A nanobody against a helical surface of a DUF732 protein

The binder covered a mostly helical surface on a DUF732 domain-containing protein from Pseudomonadota. One stretch of that surface offered leucines and a valine among lysines and an arginine, and another ran from a pair of aspartates through an asparagine to a phenylalanine and a leucine.

The target sequence was: MTFKRRVKEVMSKGLWMKRVPQRRVRASVLALAAALSLPLHAADMGDTDAQYAAVATLGESNGIALQCKYLDLVREMKQAVVAHAPKERSFGMAFDDATNRAFLAFAHENATCPTHATLAQQVGERIEGVARAFAAQ

The starting binder, a nanobody of 116 residues, was: EVQLQASGGGLVQAGGSLRLSCAASRSVSGFYFMGWYRQAPGKQRELVASIFGSGSTEYPDSVKGRFAISRDNAENTVYLQMNSLKPEDTAVYYCNTIDNDIEDFWGQGTQVTVSS

In silico complex, binder last:
Amino acid sequence: MTFKRRVKEVMSKGLWMKRVPQRRVRASVLALAAALSLPLHAADMGDTDAQYAAVATLGESNGIALQCKYLDLVREMKQAVVAHAPKERSFGMAFDDATNRAFLAFAHENATCPTHATLAQQVGERIEGVARAFAAQ
Amino acid sequence: EVQLQASGGGLVQAGGSLRLSCAASRSVSGFYFMGWYRQAPGKQRELVASIFGSGSTEYPDSVKGRFAISRDNAENTVYLQMNSLKPEDTAVYYCNTIDNDIEDFWGQGTQVTVSS
């Protein structure tokens, strides 16, 4: 599935992310029933971790797309992060970090570029993963 | 249209330092990606430093800890600080940027020669 939306400038958001590290909301004993609270706490913690994981997984595909010059896919993935992630620079940074690592790794290995169609299928699946991770709130 | 000019190359002894500059015709804070590549004779071009608009930087193991990429928005310039240079770093160095419309631009190369 292809998401076509105006690209927001992810780069302009990046600097504030370094000063607001993701703090673990920890150890709060809720007034809720303790047995139910443990599964709810795990789900709450997992939501943020799953969101960062989904964004990073998409960034891995973006690094390959960037190296292979599939710039239409790069635009699509940037648009997806802007569309689904909150306006918090930490998600843009996670996307860019994963992009940068995958870009470097792909270039270093002299890997053969996948076909555009093969990568586009992976991108579509990973965009849906991002959408699900943020919709589960 | 973005124009990039790379400079700062030259001859240096092993263990020495150089700083390469890549002057851009428009603000570097408005770019999505900026990278430095090198190509030695008979070898493929390889990435040696990358920086995204978010500030994310990466380096291959061959230069990590020795090379540092940075940008200066006031000067519209991207730098590559190269320390502890080795003969293996001898190459033509190129700068590259991808703007926020995801268009690709390359500068001309600057020669770096590291003597033993």

None of these binders was made or assayed, and all structures and binding effects were computed. Residues are numbered sequentially along each chain, not by an antibody scheme. Each variant was built on and compared with the template, meaning the best design up to that point.

The first change was I102M in CDR3, where the isoleucine lay against target L71, V74, R75 and K78 and made a backbone hydrogen bond to R75. The predicted affinity exceeded that of the starting design, and the variant became the template. Methionine touched the same residues without the backbone bond, while binder S56 gained a hydrogen bond to target N100. A flexible, unbranched side chain may have let the binder settle better in this background.

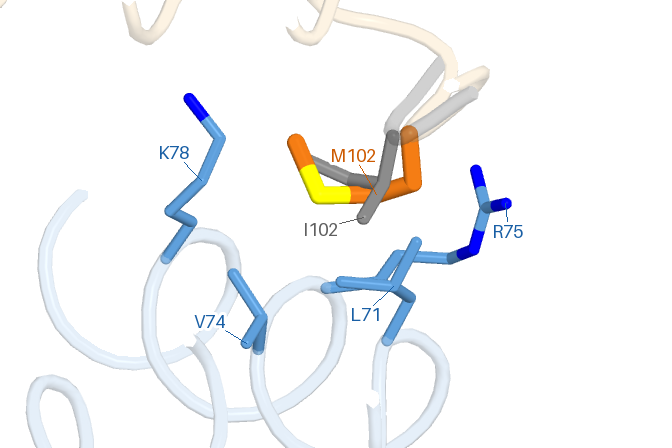
I102M with target L71, V74, R75 and K78, the old binder laid onto the new pose, showing the old side chain in gray, the new in orange and target residues in blue. Each close-up shows one of several predicted models, with close polar atoms joined by dashes; the description keeps to bonds found in a majority of the models.

N100H replaced a CDR3 asparagine that only grazed target K78. Binding would probably be untouched by this change, and the template stood. Histidine formed a hydrogen bond to K78, but such a bond to a lysine may do little more than replace one with water.

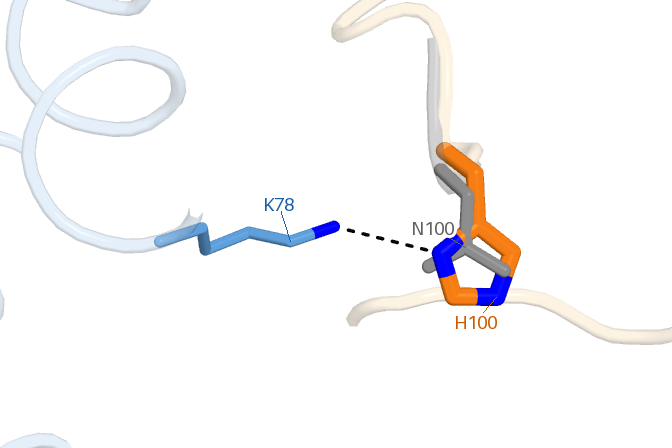
Binder N100H beside target K78.

In CDR2, F52M replaced a ring that rested on target L66, D96, T99 and N100. The change seemed to leave predicted affinity higher, and it was carried forward. Methionine gave up L66 but kept the others, and binder E58 now reached target L104. A slimmer chain plausibly fitted this polar patch of helix better than a rigid ring.

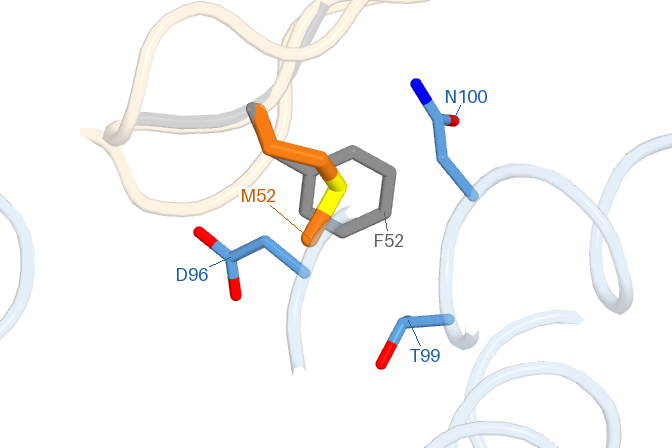
F52M with target D96, T99 and N100, the old binder laid onto the new pose.

N100S shortened the same CDR3 asparagine as before, which in this template was hydrogen-bonded to target K78. For predicted binding the change was inconsequential, and it was not kept. Serine had no lasting contact with the target, again suggesting that the bond to K78 was worth little.

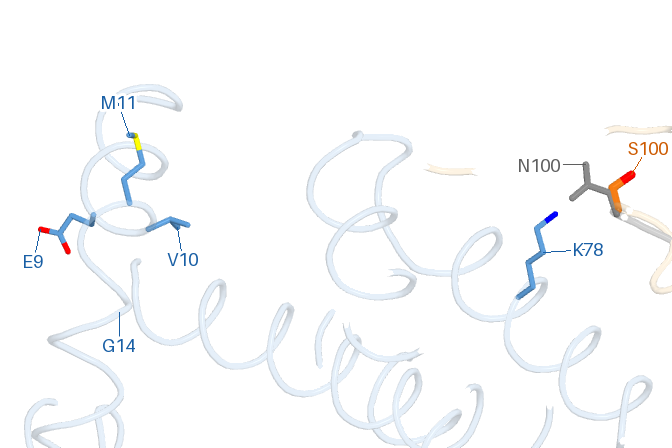
Binder N100S with target E9, V10, M11, G14 and K78.

Y32N removed a CDR1 tyrosine that hydrogen-bonded to target N62 and D96 and leaned on V74 and K78. It brought no real shift in computed binding, so the template stayed. Asparagine touched and hydrogen-bonded to target K78. Binder I98 and M102 gained target L71, while binder N100 and M102 lost K78 and binder E58 lost target L104. These gains and losses may have cancelled.

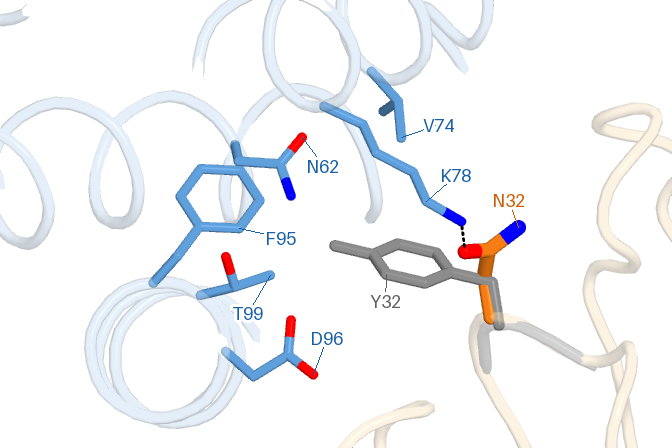
Y32N with target N62, V74, K78, F95, D96 and T99.

E58Y changed a CDR2 glutamate lying along target N100, R101 and L104. Its predicted affinity trailed the template's by a wide margin, and E58 was retained. Tyrosine touched target A107 instead and the binder shifted, pulling its Y32 off target V74 and K78 and its L47 off target F103. The ring probably could not fit where glutamate had lain, and it offered no negative charge beside R101.

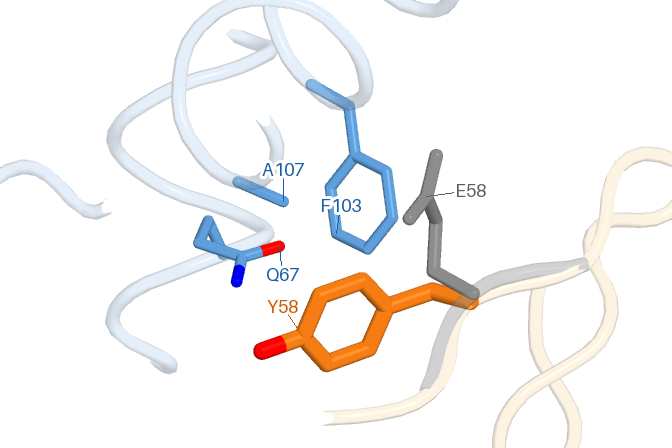
E58Y with target Q67, F103 and A107, the old binder laid onto the new pose.

Y32F and S54T came together. Binder Y32 bonded to target N62 and D96 and touched V74 and K78, while S54 in CDR2 sat against D96 and hydrogen-bonded to it. Binding was expected to be about untouched, and neither change was kept. Phenylalanine held the packing without the hydrogen bonds, and threonine kept D96, adding a backbone bond to it and contact with target G92 and M93. Binder I98 lost target L66, and binder M102 lost K78. The changes may each have been neutral or may have offset one another.

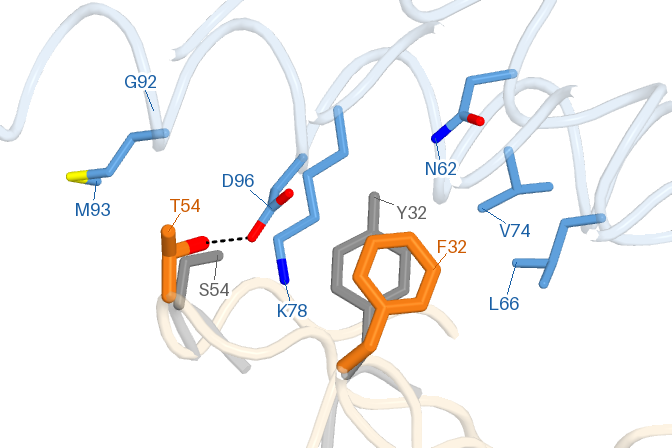
Y32F and S54T with target N62, L66, V74, K78, G92, M93 and D96.

M52Y replaced the CDR2 methionine resting on target D96, T99 and N100. It appeared to leave predicted affinity far lower, and methionine stayed. The variant could not be placed reliably on the target, so no new contacts could be read. Since phenylalanine had been accommodated here earlier, the added hydroxyl may have overfilled a space already tight for a ring.

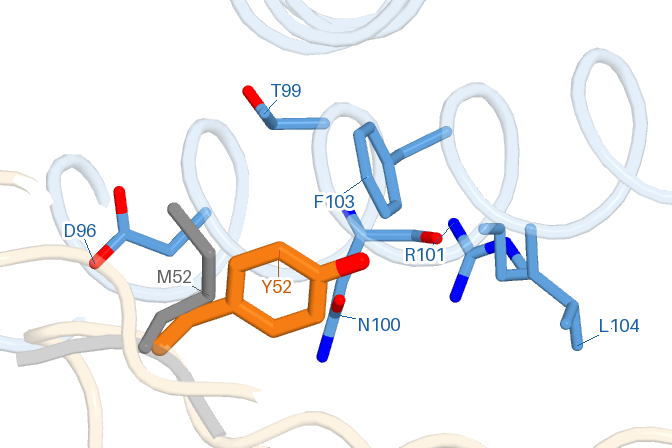
M52Y, laid onto the earlier design's pose, with target D96, T99, N100, R101, F103 and L104.

F33L in CDR1 was paired with D104E in CDR3. The phenylalanine had touched target L66 and F103, and the aspartate had formed a salt bridge with target K69. For modelled binding the pair was beneficial, and both changes entered the template. Leucine kept only F103, and glutamate kept the bridge. Binder Y32 gained target L66, binder S50 a backbone bond to target N100, and binder E58 a salt bridge to target R101, while CDR3 lost contacts with target R75 and K78. The smaller leucine may have let CDR2 seat more closely, but neither change could be credited alone.

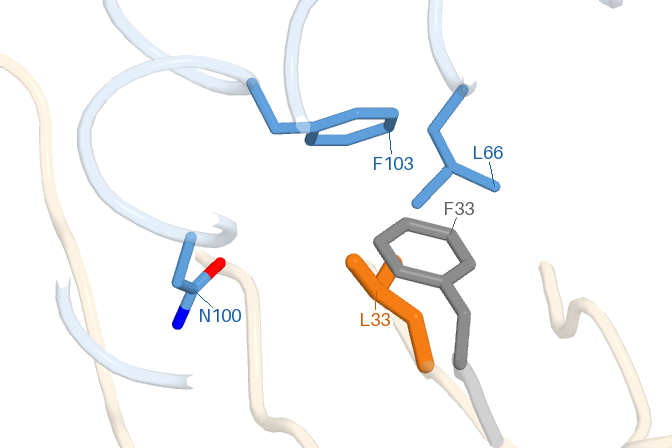
F33L with target L66, N100 and F103.

M34S altered a CDR1 residue with no stable contact to the target. The result was an improvement in predicted binding, and it was carried forward. Serine made no steady contact either, though the binder shifted, so the contacts did not explain the gain. This position usually faces a nanobody's core, making an indirect effect on the loop possible.

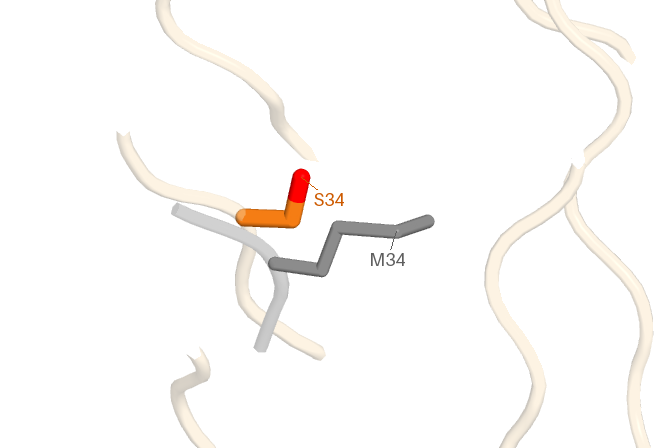
M34S, with no target residue close enough to be drawn.

E104Q removed the charge from the CDR3 glutamate that lay against target K69 in a salt bridge. Predicted affinity roughly equalled the template's, and glutamate remained. Glutamine only brushed K69 in a shifted pose, suggesting that the bridge contributed little overall.

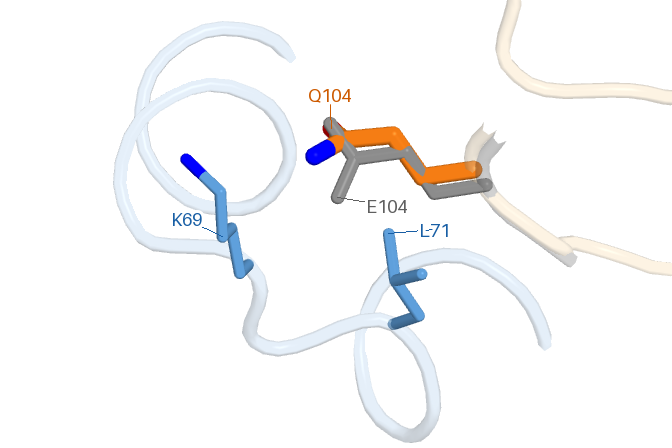
E104Q with target K69 and L71.

S50G removed the side chain of a CDR2 serine that touched target F103 and made side-chain and backbone hydrogen bonds with target N100. Binding would probably be compromised, and the change was dropped. Only the backbone bond survived, the pose moved, and binder E58 lost target L104. The small hydroxyl likely helped to hold CDR2 in place on the helix.

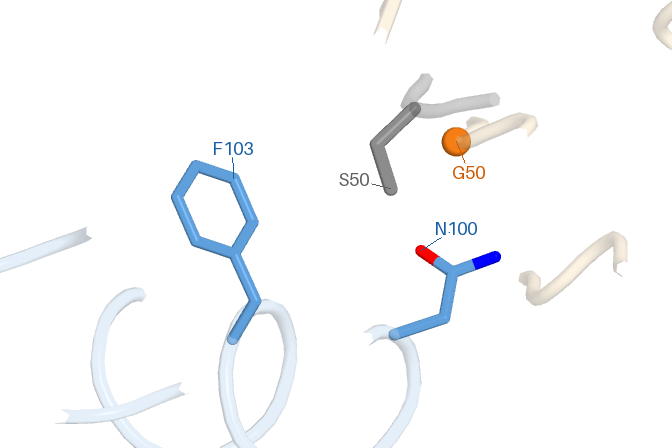
S50G with target N100 and F103.

Y32S was combined with E104P. The tyrosine had bonded to target N62 and covered L66 and V74, and the glutamate had paired with target K69. Together the changes left computed affinity far lower, and the template stood. The binder took a different pose, with serine bonded to target N100 and proline against target L66 and L71. Both positions had tolerated other substitutions, so proline's constraint on the backbone, serine's small size or their combination may have been responsible.

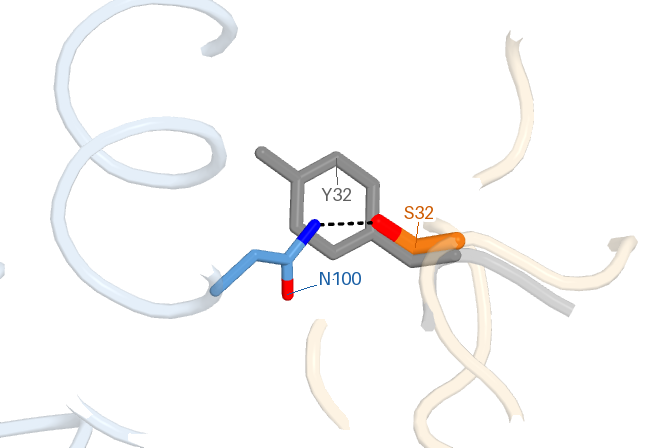
Y32S with target N100, the old binder laid onto the new pose.

Y32W and L33W changed neighbouring CDR1 residues, the first touching target N62, L66 and V74 and the second target F103. For predicted binding the pair was very harmful and was not kept. Binder W32 lay on target L66, V74 and K78, and W33 on L66 and F103. The shifted binder gained contacts at target M93 and K78, but its S50 lost the backbone bond to target N100 and its E58 lost target L104. The added bulk may have levered CDR2 out of position.

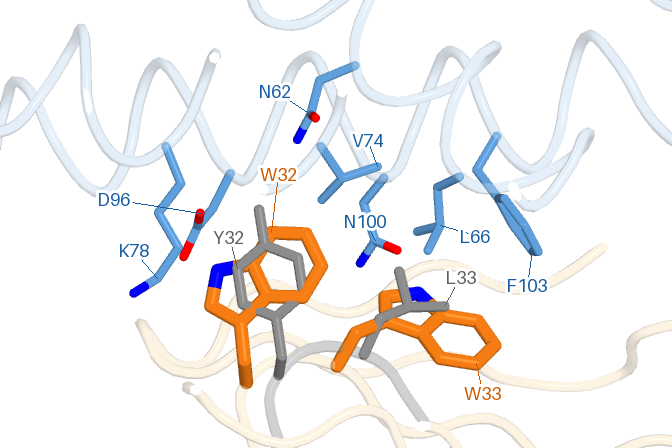
Y32W and L33W with target N62, L66, V74, K78, D96, N100 and F103.

L33Y and G53S replaced the leucine on target F103 and a CDR2 glycine that scarcely reached target D96. They brought a decline in modelled binding, and neither was adopted. Tyrosine touched target L66 and F103, while serine still only grazed D96. As the pose shifted, binder S54 gained target M93, binder Y32 lost L66, and binder S50 lost its backbone bond to target N100. A ring at position 33 was again a plausible cause, though G53S could not be excluded.

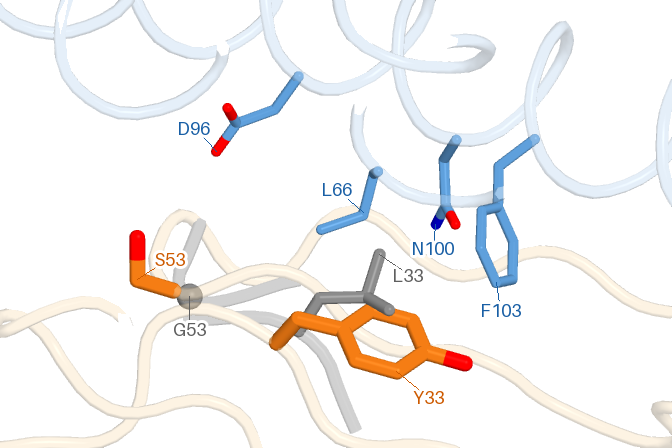
L33Y and G53S with target L66, D96, N100 and F103.

I51S changed a CDR2 isoleucine in marginal contact with target N100. Predicted affinity about matched the template's, and isoleucine stayed. Serine was just as marginal, and in a shifted pose binder S54 gained target M93 while framework P60 lost target L104. This side chain probably mattered little to the interface.

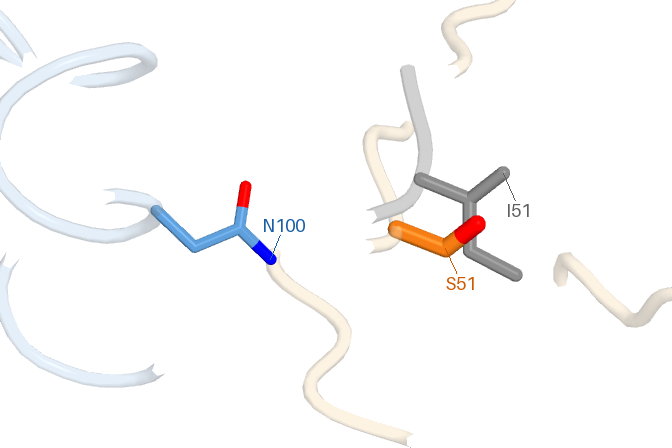
I51S beside target N100.

M102I restored the original CDR3 residue where methionine now touched target V74 and R75. Binding was predicted to be essentially untouched, and methionine remained. Isoleucine added target L71, K78 and a backbone bond to R75, and binder S54 reached target M93 as the pose shifted. Methionine's earlier advantage apparently depended on the rest of the design.

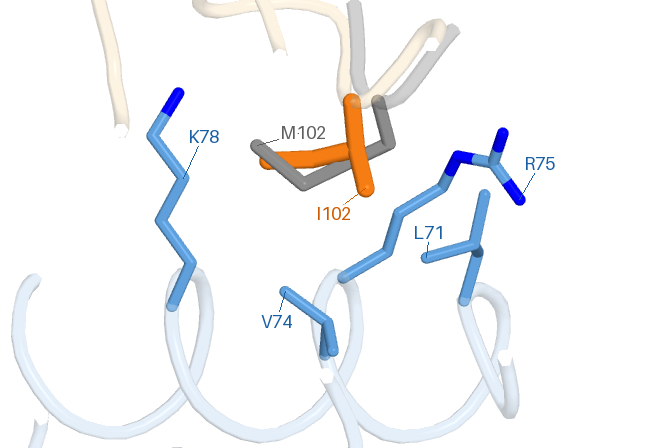
M102I with target L71, V74, R75 and K78.

The best design overall was the template reached with M34S, which also carried I102M, F52M, F33L and D104E. Its predicted binding was far better than the starting design's, and its interface was modelled with confidence.

Its sequence was: EVQLQASGGGLVQAGGSLRLSCAASRSVSGFYLSGWYRQAPGKQRELVASIMGSGSTEYPDSVKGRFAISRDNAENTVYLQMNSLKPEDTAVYYCNTIDNDMEEFWGQGTQVTVSS

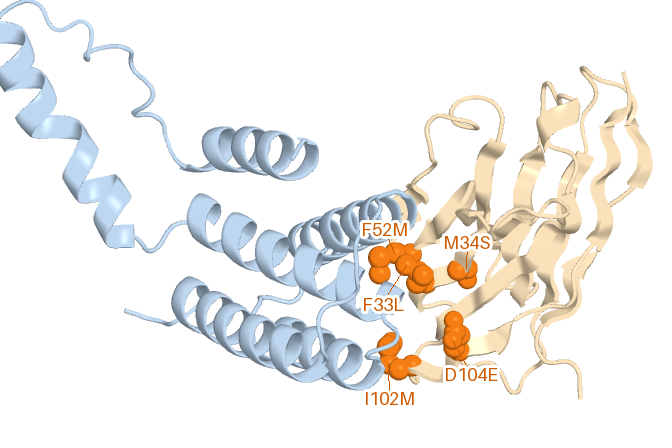
The whole final complex, with the target in pale blue, the binder in pale orange and side chains that differ from the start as orange spheres.

The predictions favored a binder with CDR2 seated closely on the target helix from D96 to L104. That meant a small hydroxyl at binder position 50 for target N100, a flexible methionine at 52, and a glutamate at 58 beside target R101. Binder S54 and S56 bonded to the target's aspartates, and framework E46, L47 and P60 covered target F103, L104 and H108, though none of these was varied alone. Serine was preferred to methionine at binder position 34, and leucine at 33 featured in a favorable pair. On the other side of the site, either methionine or isoleucine at binder position 102 served against target V74 and R75, position 32 tolerated asparagine or phenylalanine, and polar contacts with target K69 and K78 seemed to count for little. The predictions disfavored tyrosine at binder positions 52 and 58 and glycine at 50 and, on the evidence of paired changes only, large rings at 33 and the combination of serine at 32 with proline at 104.